A binder for this site had to cover exposed aliphatic side chains on a stretch of beta strands and a neighbouring cluster of aromatic rings, while accommodating the charged arginines and glutamates around them. The target was a 5-oxoprolinase subunit B family protein from Actinomycetes. All structures and binding effects described here were computed, and none was measured.

Target sequence: MFPTDVRRLGARAVRVRVDPGTVEALRGHLAAEPLPGQRELVAGGESVTVLFDGADSATEAERVLGAMAPPEPVAADGPLVEIGVVYDGEDLRAVAEQLGTDEAGVVRMHTDRAWHVGFLGFAPGFAYLRSADAGPEIARRASPRVRVPAGAVGLAGEYSAVYPRTSPGGWQLIGRTDAELWSLDRDPPALLVPGTRVRFAAVRER

Starting 79-residue minibinder: MLSPELFEKLVKKLIKDGHIFANSLYGYYEQYKENKDNKSVLEKIMLTIAIIIYDFKLSEEIRKLAEELYKIVEEEVDQ

The two are predicted to dock like this:
Amino acid sequence: MFPTDVRRLGARAVRVRVDPGTVEALRGHLAAEPLPGQRELVAGGESVTVLFDGADSATEAERVLGAMAPPEPVAADGPLVEIGVVYDGEDLRAVAEQLGTDEAGVVRMHTDRAWHVGFLGFAPGFAYLRSADAGPEIARRASPRVRVPAGAVGLAGEYSAVYPRTSPGGWQLIGRTDAELWSLDRDPPALLVPGTRVRFAAVRER
Amino acid sequence: MLSPELFEKLVKKLIKDGHIFANSLYGYYEQYKENKDNKSVLEKIMLTIAIIIYDFKLSEEIRKLAEELYKIVEEEVDQ
Repeated sequence: MFPTDVRRLGARAVRVRVDPGTVEALRGHLAAEPLPGQRELVAGGESVTVLFDGADSATEAERVLGAMAPPEPVAADGPLVEIGVVYDGEDLRAVAEQLGTDEAGVVRMHTDRAWHVGFLGFAPGFAYLRSADAGPEIARRASPRVRVPAGAVGLAGEYSAVYPRTSPGGWQLIGRTDAELWSLDRDPPALLVPGTRVRFAAVRER
Repeated sequence: MLSPELFEKLVKKLIKDGHIFANSLYGYYEQYKENKDNKSVLEKIMLTIAIIIYDFKLSEEIRKLAEELYKIVEEEVDQ
């Protein structure tokens, strides 16, 4: 049955827990066809949470979402984007140690995997990338950075991402890219959109 | 008005723990600081805190902080 867990959060919010592969499909469906009284929604790795204009709307939404047929997963048959990475990240050795391998092994793990957009992030151009291939979960840093530069390539849990702008963060940084995650010269401006497949490729600086 | 101190305290702790949604909360908070009348951003903050509370195992300290902040944000959204 889809969804597997529908919970009320206070008076006006409903959380729907779904398989990670279905999150973007549910988010996209609700964005395109809002439920009565729907105000806002936020996707997570395993959930979509929806805010309603009142308790009555949230109660009805709980019933509707609990009975809803699963939307089709977002197909991973969209364009393939190759992102060149210089694998000189400050945490590359720490990740290698977590994985019981060397830095070259981390690079091979990252470049050999087929990635796709799992869900979109908080900022223009930020996408949480997942792989269908089983793999290790990467622990975050014990001491997060105050400033992670734009273009930094990171790992956390089962995800990879490229930071489109400078921000603080606790992801393990394995490299950097010149790829432009957001550009008004493109249509759509975001490089990574739902359906996009991603492959990373090691490049030498310059 | 949302308390900057509570927000920054929660964000710093989540960033230290490397929560994958710490960046989302940080990003929405930066947007909120740029335009404190943006109710949509407040609603995203509210929902992001709810996800953090329910999708993660939290220390008692972090859970209490997140729950306190959620209530404050909810009251602000309802203004």

Helix 3 of the binder lay across the strands, with L47 and I51 against the target's V42 and T49. A binder loop and the start of helix 2 met the target's aromatic residues, including F119, F122, Y128 and W171. Each candidate was made from the parent sequence, meaning the best design up to that point.

The first candidate, I51Y, was a far poorer predicted binder. The isoleucine had rested on the target's V42 and T49, and with tyrosine there the complex could not be modelled reliably. A long phenol ring probably did not fit where a compact aliphatic group had been.

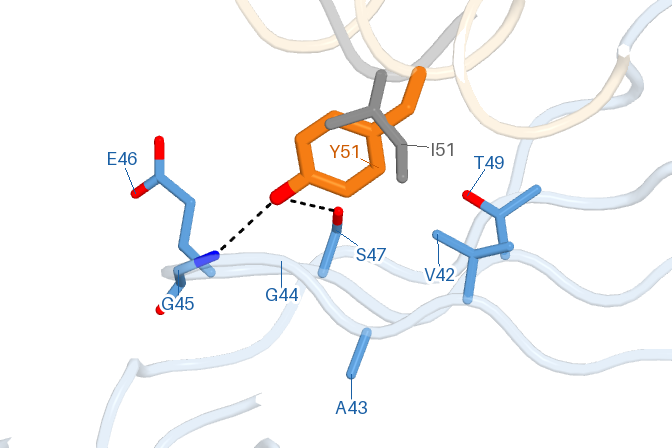
Binder mutation I51Y beside target V42, G44 and T49, with the old side chain in gray, the new one in orange and target residues in blue. Dashes in these pictures mark polar contacts in a single prediction; the discussion ignores those that don't recur across predictions.

K44N and Y54W together came out far behind in the prediction. In the parent sequence's helix 3, K44 had formed a salt bridge with target E40 and leaned on V42, while Y54 had covered target L9 and R15. No trustworthy binding arrangement emerged. The lost charge, the bulkier ring or both could have been responsible.

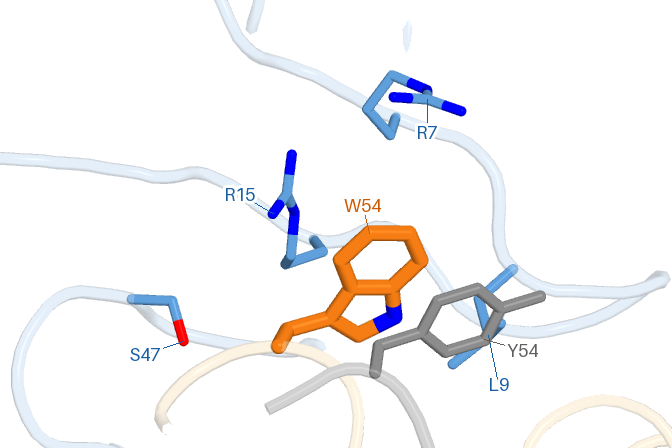
Y54W is shown among target residues R7, L9 and R15.

Y26Q, in helix 2, was predicted to be harmless, and the parent sequence stayed as it was. Glutamine lay against target P168 as tyrosine had, suggesting that this contact did not need an aromatic ring.

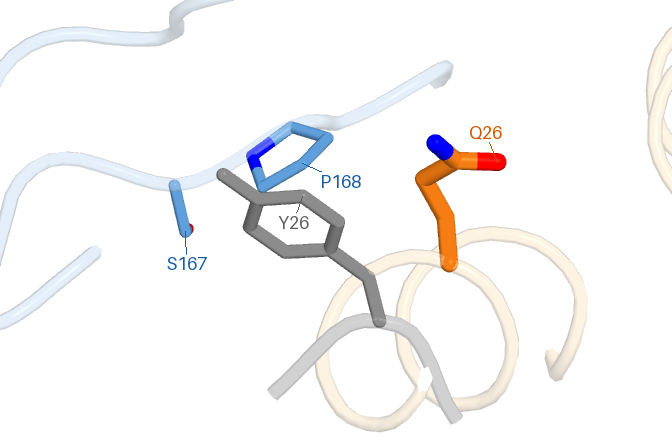
The Y26Q mutation sits next to target S167 and P168.

With K16I, computed binding hardly moved, so lysine stayed. Both side chains reached from helix 1 to target P144. The hydrocarbon part of lysine presumably already supplied what isoleucine could offer.

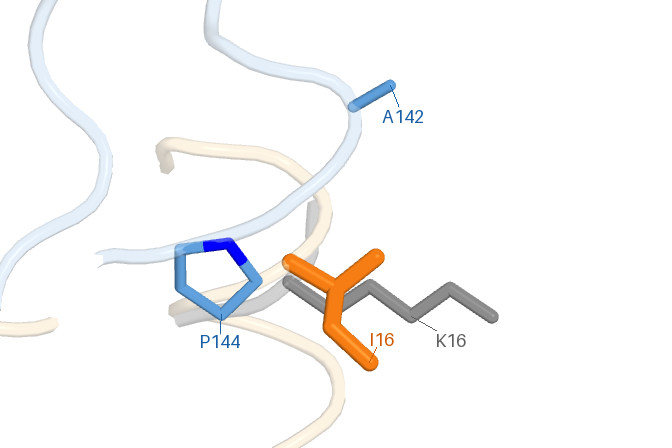
K16I appears alongside the target's A142 and P144.

S40R came out level in the prediction and was not adopted. The serine in helix 3 had hydrogen-bonded to target E40, whereas arginine bonded to the backbone of target R39, close to that residue's positive charge. One polar contact seemed to stand in for another.

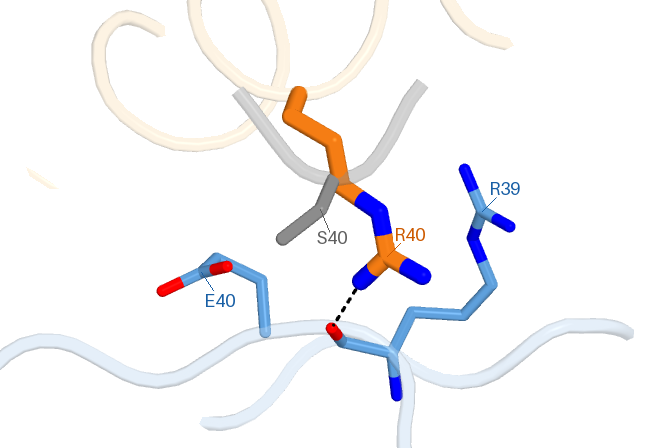
S40R is drawn with target R39 and E40.

F21M gave a better predicted binder and became the parent sequence. In the loop before helix 2, phenylalanine had pressed against target F119, while methionine only grazed target A43. The contacts did not explain the gain, though a slimmer, flexible side chain may have let the loop settle more easily.

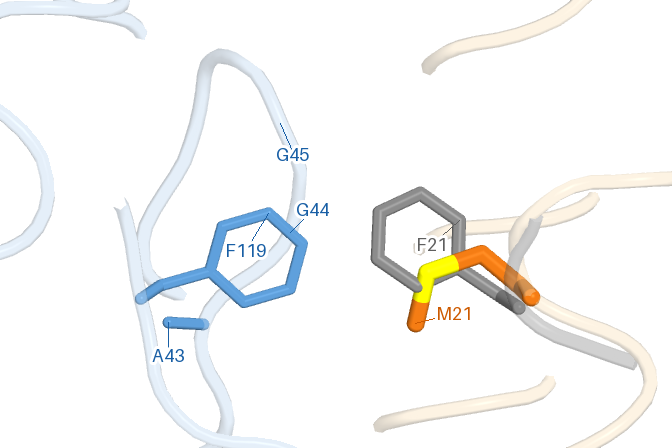
F21M is seen near target A43, G44, G45 and F119.

Next door in that loop, I20Y left computed binding about the same and was set aside. Tyrosine kept contact with target Y128 and Y159 but lost the contact with W171 and a backbone hydrogen bond to Y128. The aromatic cluster apparently accepted another ring without rewarding it.

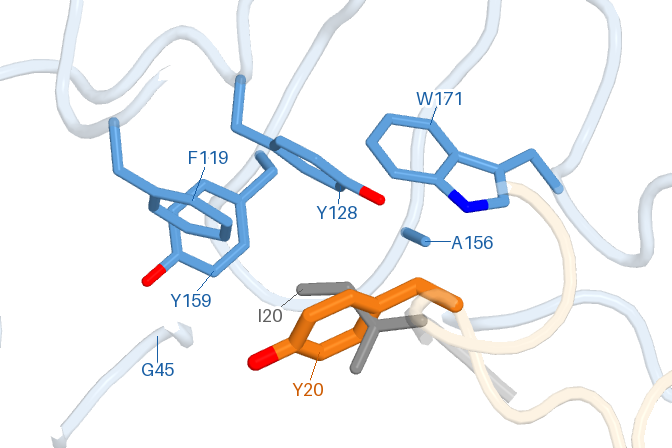
Target Y128, Y159 and W171 are shown around I20Y.

Combining K44R with Y54Q was predicted to diminish binding sharply. Arginine preserved the salt bridge to target E40, and glutamine still touched target L9 and R15, even adding a hydrogen bond to R15. However, binder D55 lost its salt bridge to target R15 and its hydrogen bond to target S47. Removing the broad tyrosine ring may have unsettled this end of helix 3, but neither mutation was tested alone.

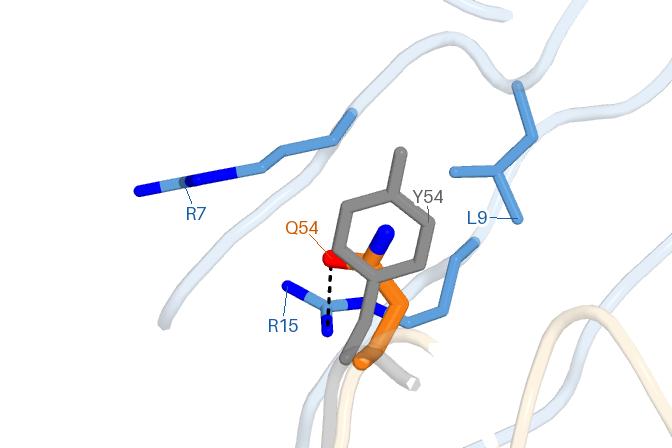
Y54Q is pictured with the target's R7, L9 and R15.

Computed binding went down steeply with S40L. Leucine could not reproduce serine's hydrogen bond to target E40 and merely brushed R39 and E40, while binder K44 lost its packing against target E40 and V42. Since arginine had been tolerated, the likely problem was a purely nonpolar group at a charged edge, more than size.

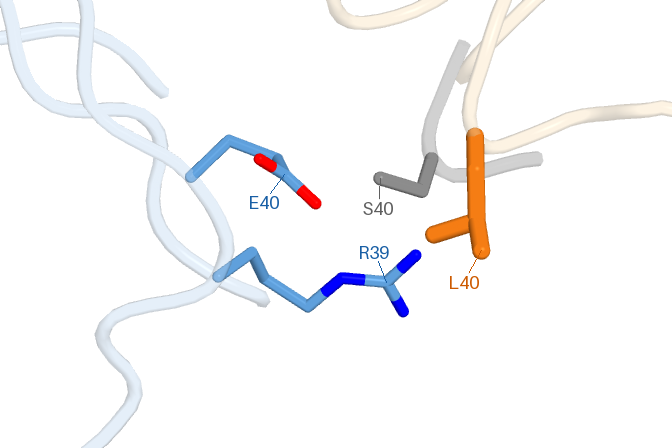
S40L is displayed beside target R39 and E40.

L47F was predicted to be very harmful. From the middle of helix 3, leucine had nestled among target E40, L41, V42, T49, V50 and L51. Phenylalanine left the binder without a dependable placement, probably because its rigid ring was too large for so enclosed a position.

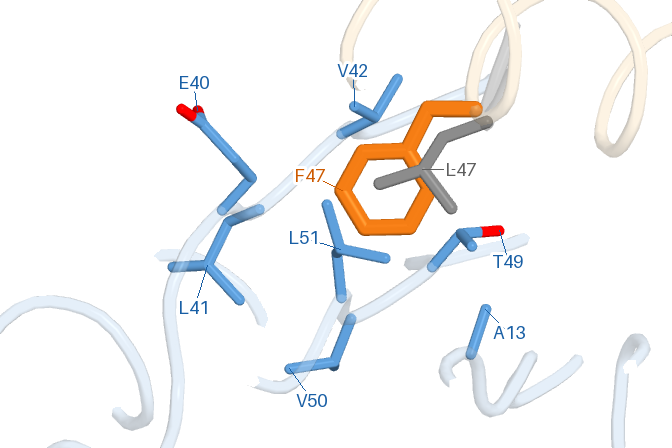
L47F is shown amid target E40, L41, V42, T49, V50 and L51.

N23P came out ahead in the prediction and joined F21M in the parent sequence. Asparagine had touched target F122, whereas proline sat against target F126 and W171. Binder I20 gained a backbone hydrogen bond to target W171, and binder Q31 bonded to the backbone of target F122. Proline packs well on aromatic faces and is comfortable in the first turn of a helix, so it may have improved both the fit and the rigidity at the start of helix 2.

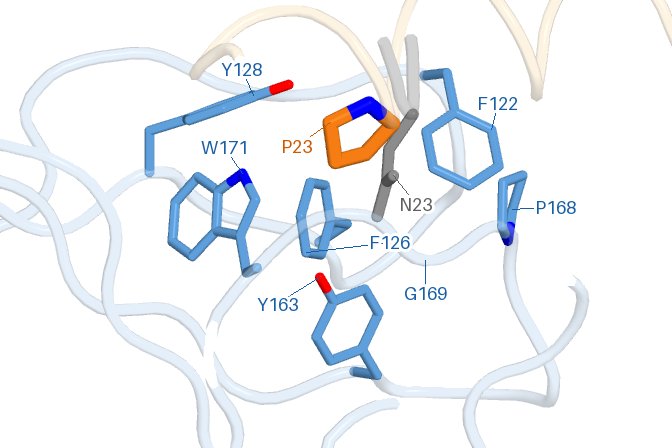
N23P appears with target F122, F126, Y163 and W171.

D17E made no real difference to predicted binding and was not kept. The loop aspartate had formed salt bridges with target R140 and R141, which the longer glutamate only skimmed. Those bridges perhaps contributed little, as is common for ion pairs exposed to water.

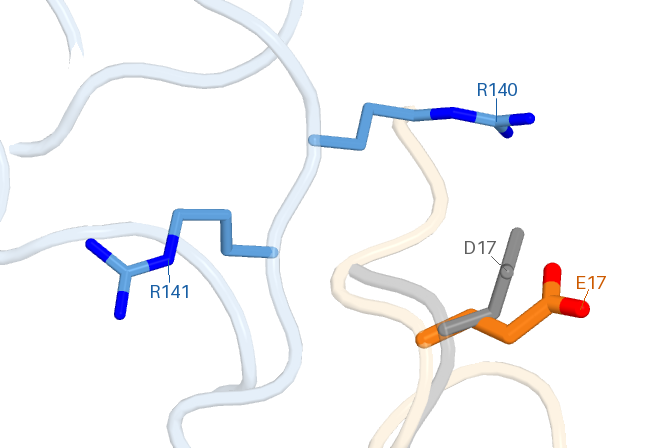
D17E is drawn near the target's R140 and R141.

P23D made a poorer predicted binder. Aspartate gained a salt bridge to target R140 and hydrogen bonds to Y163 and W171, but proline's aromatic packing disappeared, as did the backbone bond from binder I20 to target W171. The new polar contacts probably failed to repay those losses and the cost of stripping water from a carboxylate.

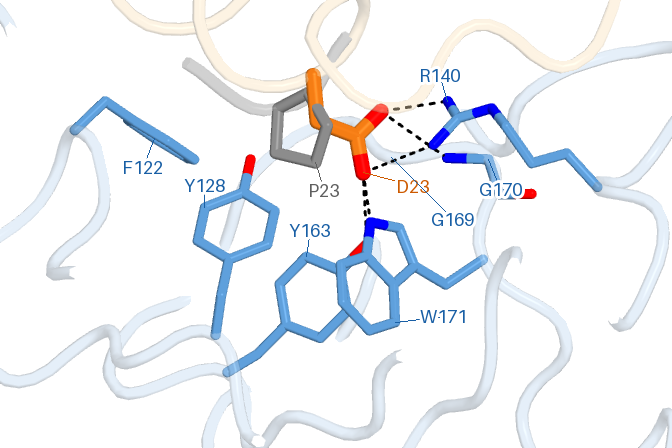
P23D is seen among target R140, Y163 and W171.

The pair I20P and A22D was predicted to be harmless but no help, leaving the parent sequence unchanged. Proline retained contact with target A156 and Y159 and the backbone bond to W171, but gave up Y128 and R140. Where alanine had scarcely reached target G169, aspartate hydrogen-bonded to the backbone of target G170. The mutations may each have been neutral, or they may have cancelled.

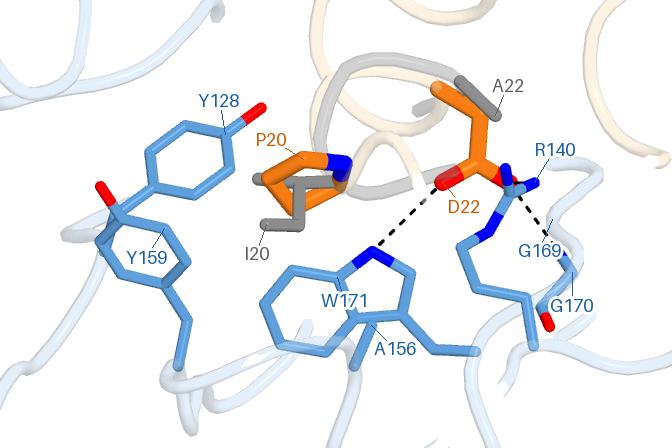
I20P and A22D are shown with target Y128, R140, Y159, G170 and W171.

With P23L and I51L, computed binding went down. Leucine at binder position 23 contacted target F122, F126 and Y163 but no longer W171, and binder I20 lost its backbone bond to that tryptophan. Leucine at binder position 51 kept target V42 and G44 but lost A43. Losing proline was a plausible cause, although the altered branching in helix 3 could also have mattered.

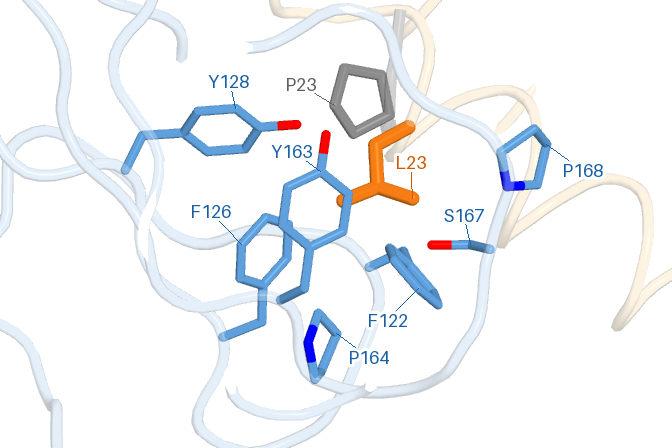
P23L is pictured beside target F122, F126 and Y163.

S40R, tried on the parent sequence that now held M21 and P23, again finished about even in the prediction, and serine stayed. This time arginine formed a salt bridge with target E40 as well as bonding to the backbone of R39. The nearby positive charge of R39, or the lost contact between binder K44 and target V42, may have offset any benefit.

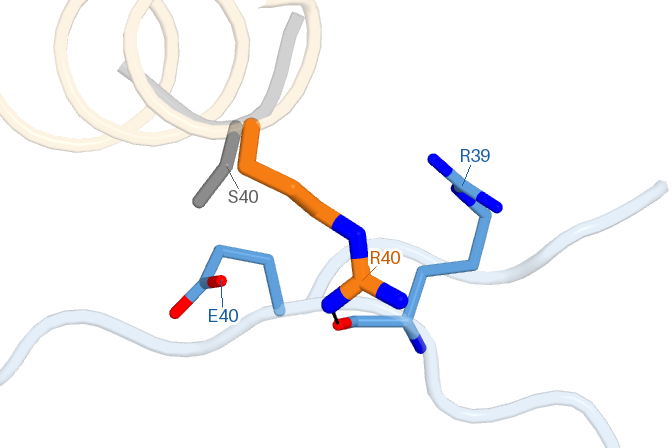
Target R39 and E40 are shown next to S40R.

A22D together with V41A was predicted to boost binding, and both were carried forward. Replacing alanine's faint touch on target G169, aspartate formed a salt bridge with target R140 and hydrogen bonds to W171 and the backbone of G170. Binder position 41, in helix 3, made no lasting target contact as either valine or alanine. The visible new bonds were at position 22, but alanine also favors helices more than valine does, so the gain could be assigned only to the pair.

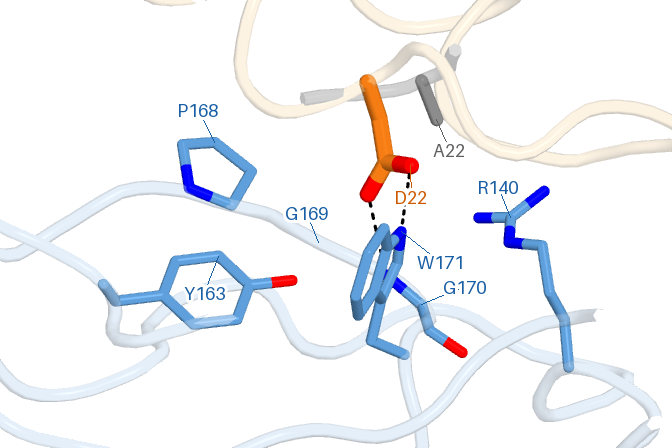
A22D is displayed with target R140, G169, G170 and W171.

The best design overall carried F21M, A22D, N23P and V41A. It was a far better predicted binder than the starting design, and its interface was modelled with confidence.

Final sequence: MLSPELFEKLVKKLIKDGHIMDPSLYGYYEQYKENKDNKSALEKIMLTIAIIIYDFKLSEEIRKLAEELYKIVEEEVDQ

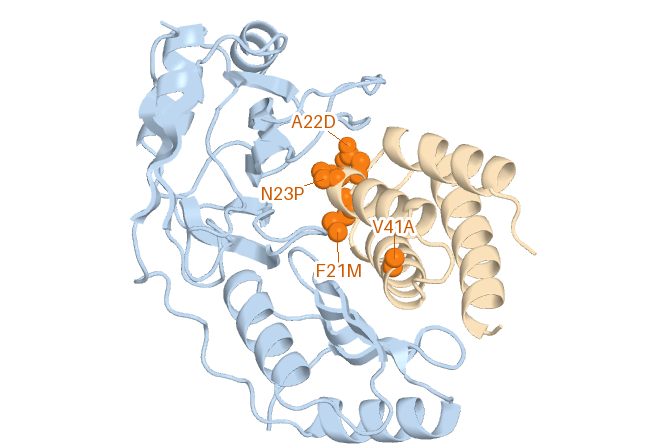
The whole final complex is shown with the target in pale blue, the binder in pale orange and side chains that differ from the start as orange spheres.

Along the target's strands, the predictions favored aliphatic side chains of moderate size, namely binder L47 and I51 over target V42 and its neighbours. Around them, they favored a hydrogen-bonding residue at binder position 40 and retention of binder K44 by target E40 and binder Y54 over target L9 and R15, although those two were only ever changed together. At the aromatic cluster, they favored methionine over phenylalanine at binder position 21 and proline at 23, against target F126 and W171. Aspartate at 22, facing target R140, was favored in combination with V41A. Binder positions 16, 17, 20 and 26 tolerated the replacements tried. The things to avoid, by these predictions, were aromatic rings at binder positions 47 and 51, a nonpolar side chain at 40, and trading proline's packing at 23 for a charge, even one that made more hydrogen bonds.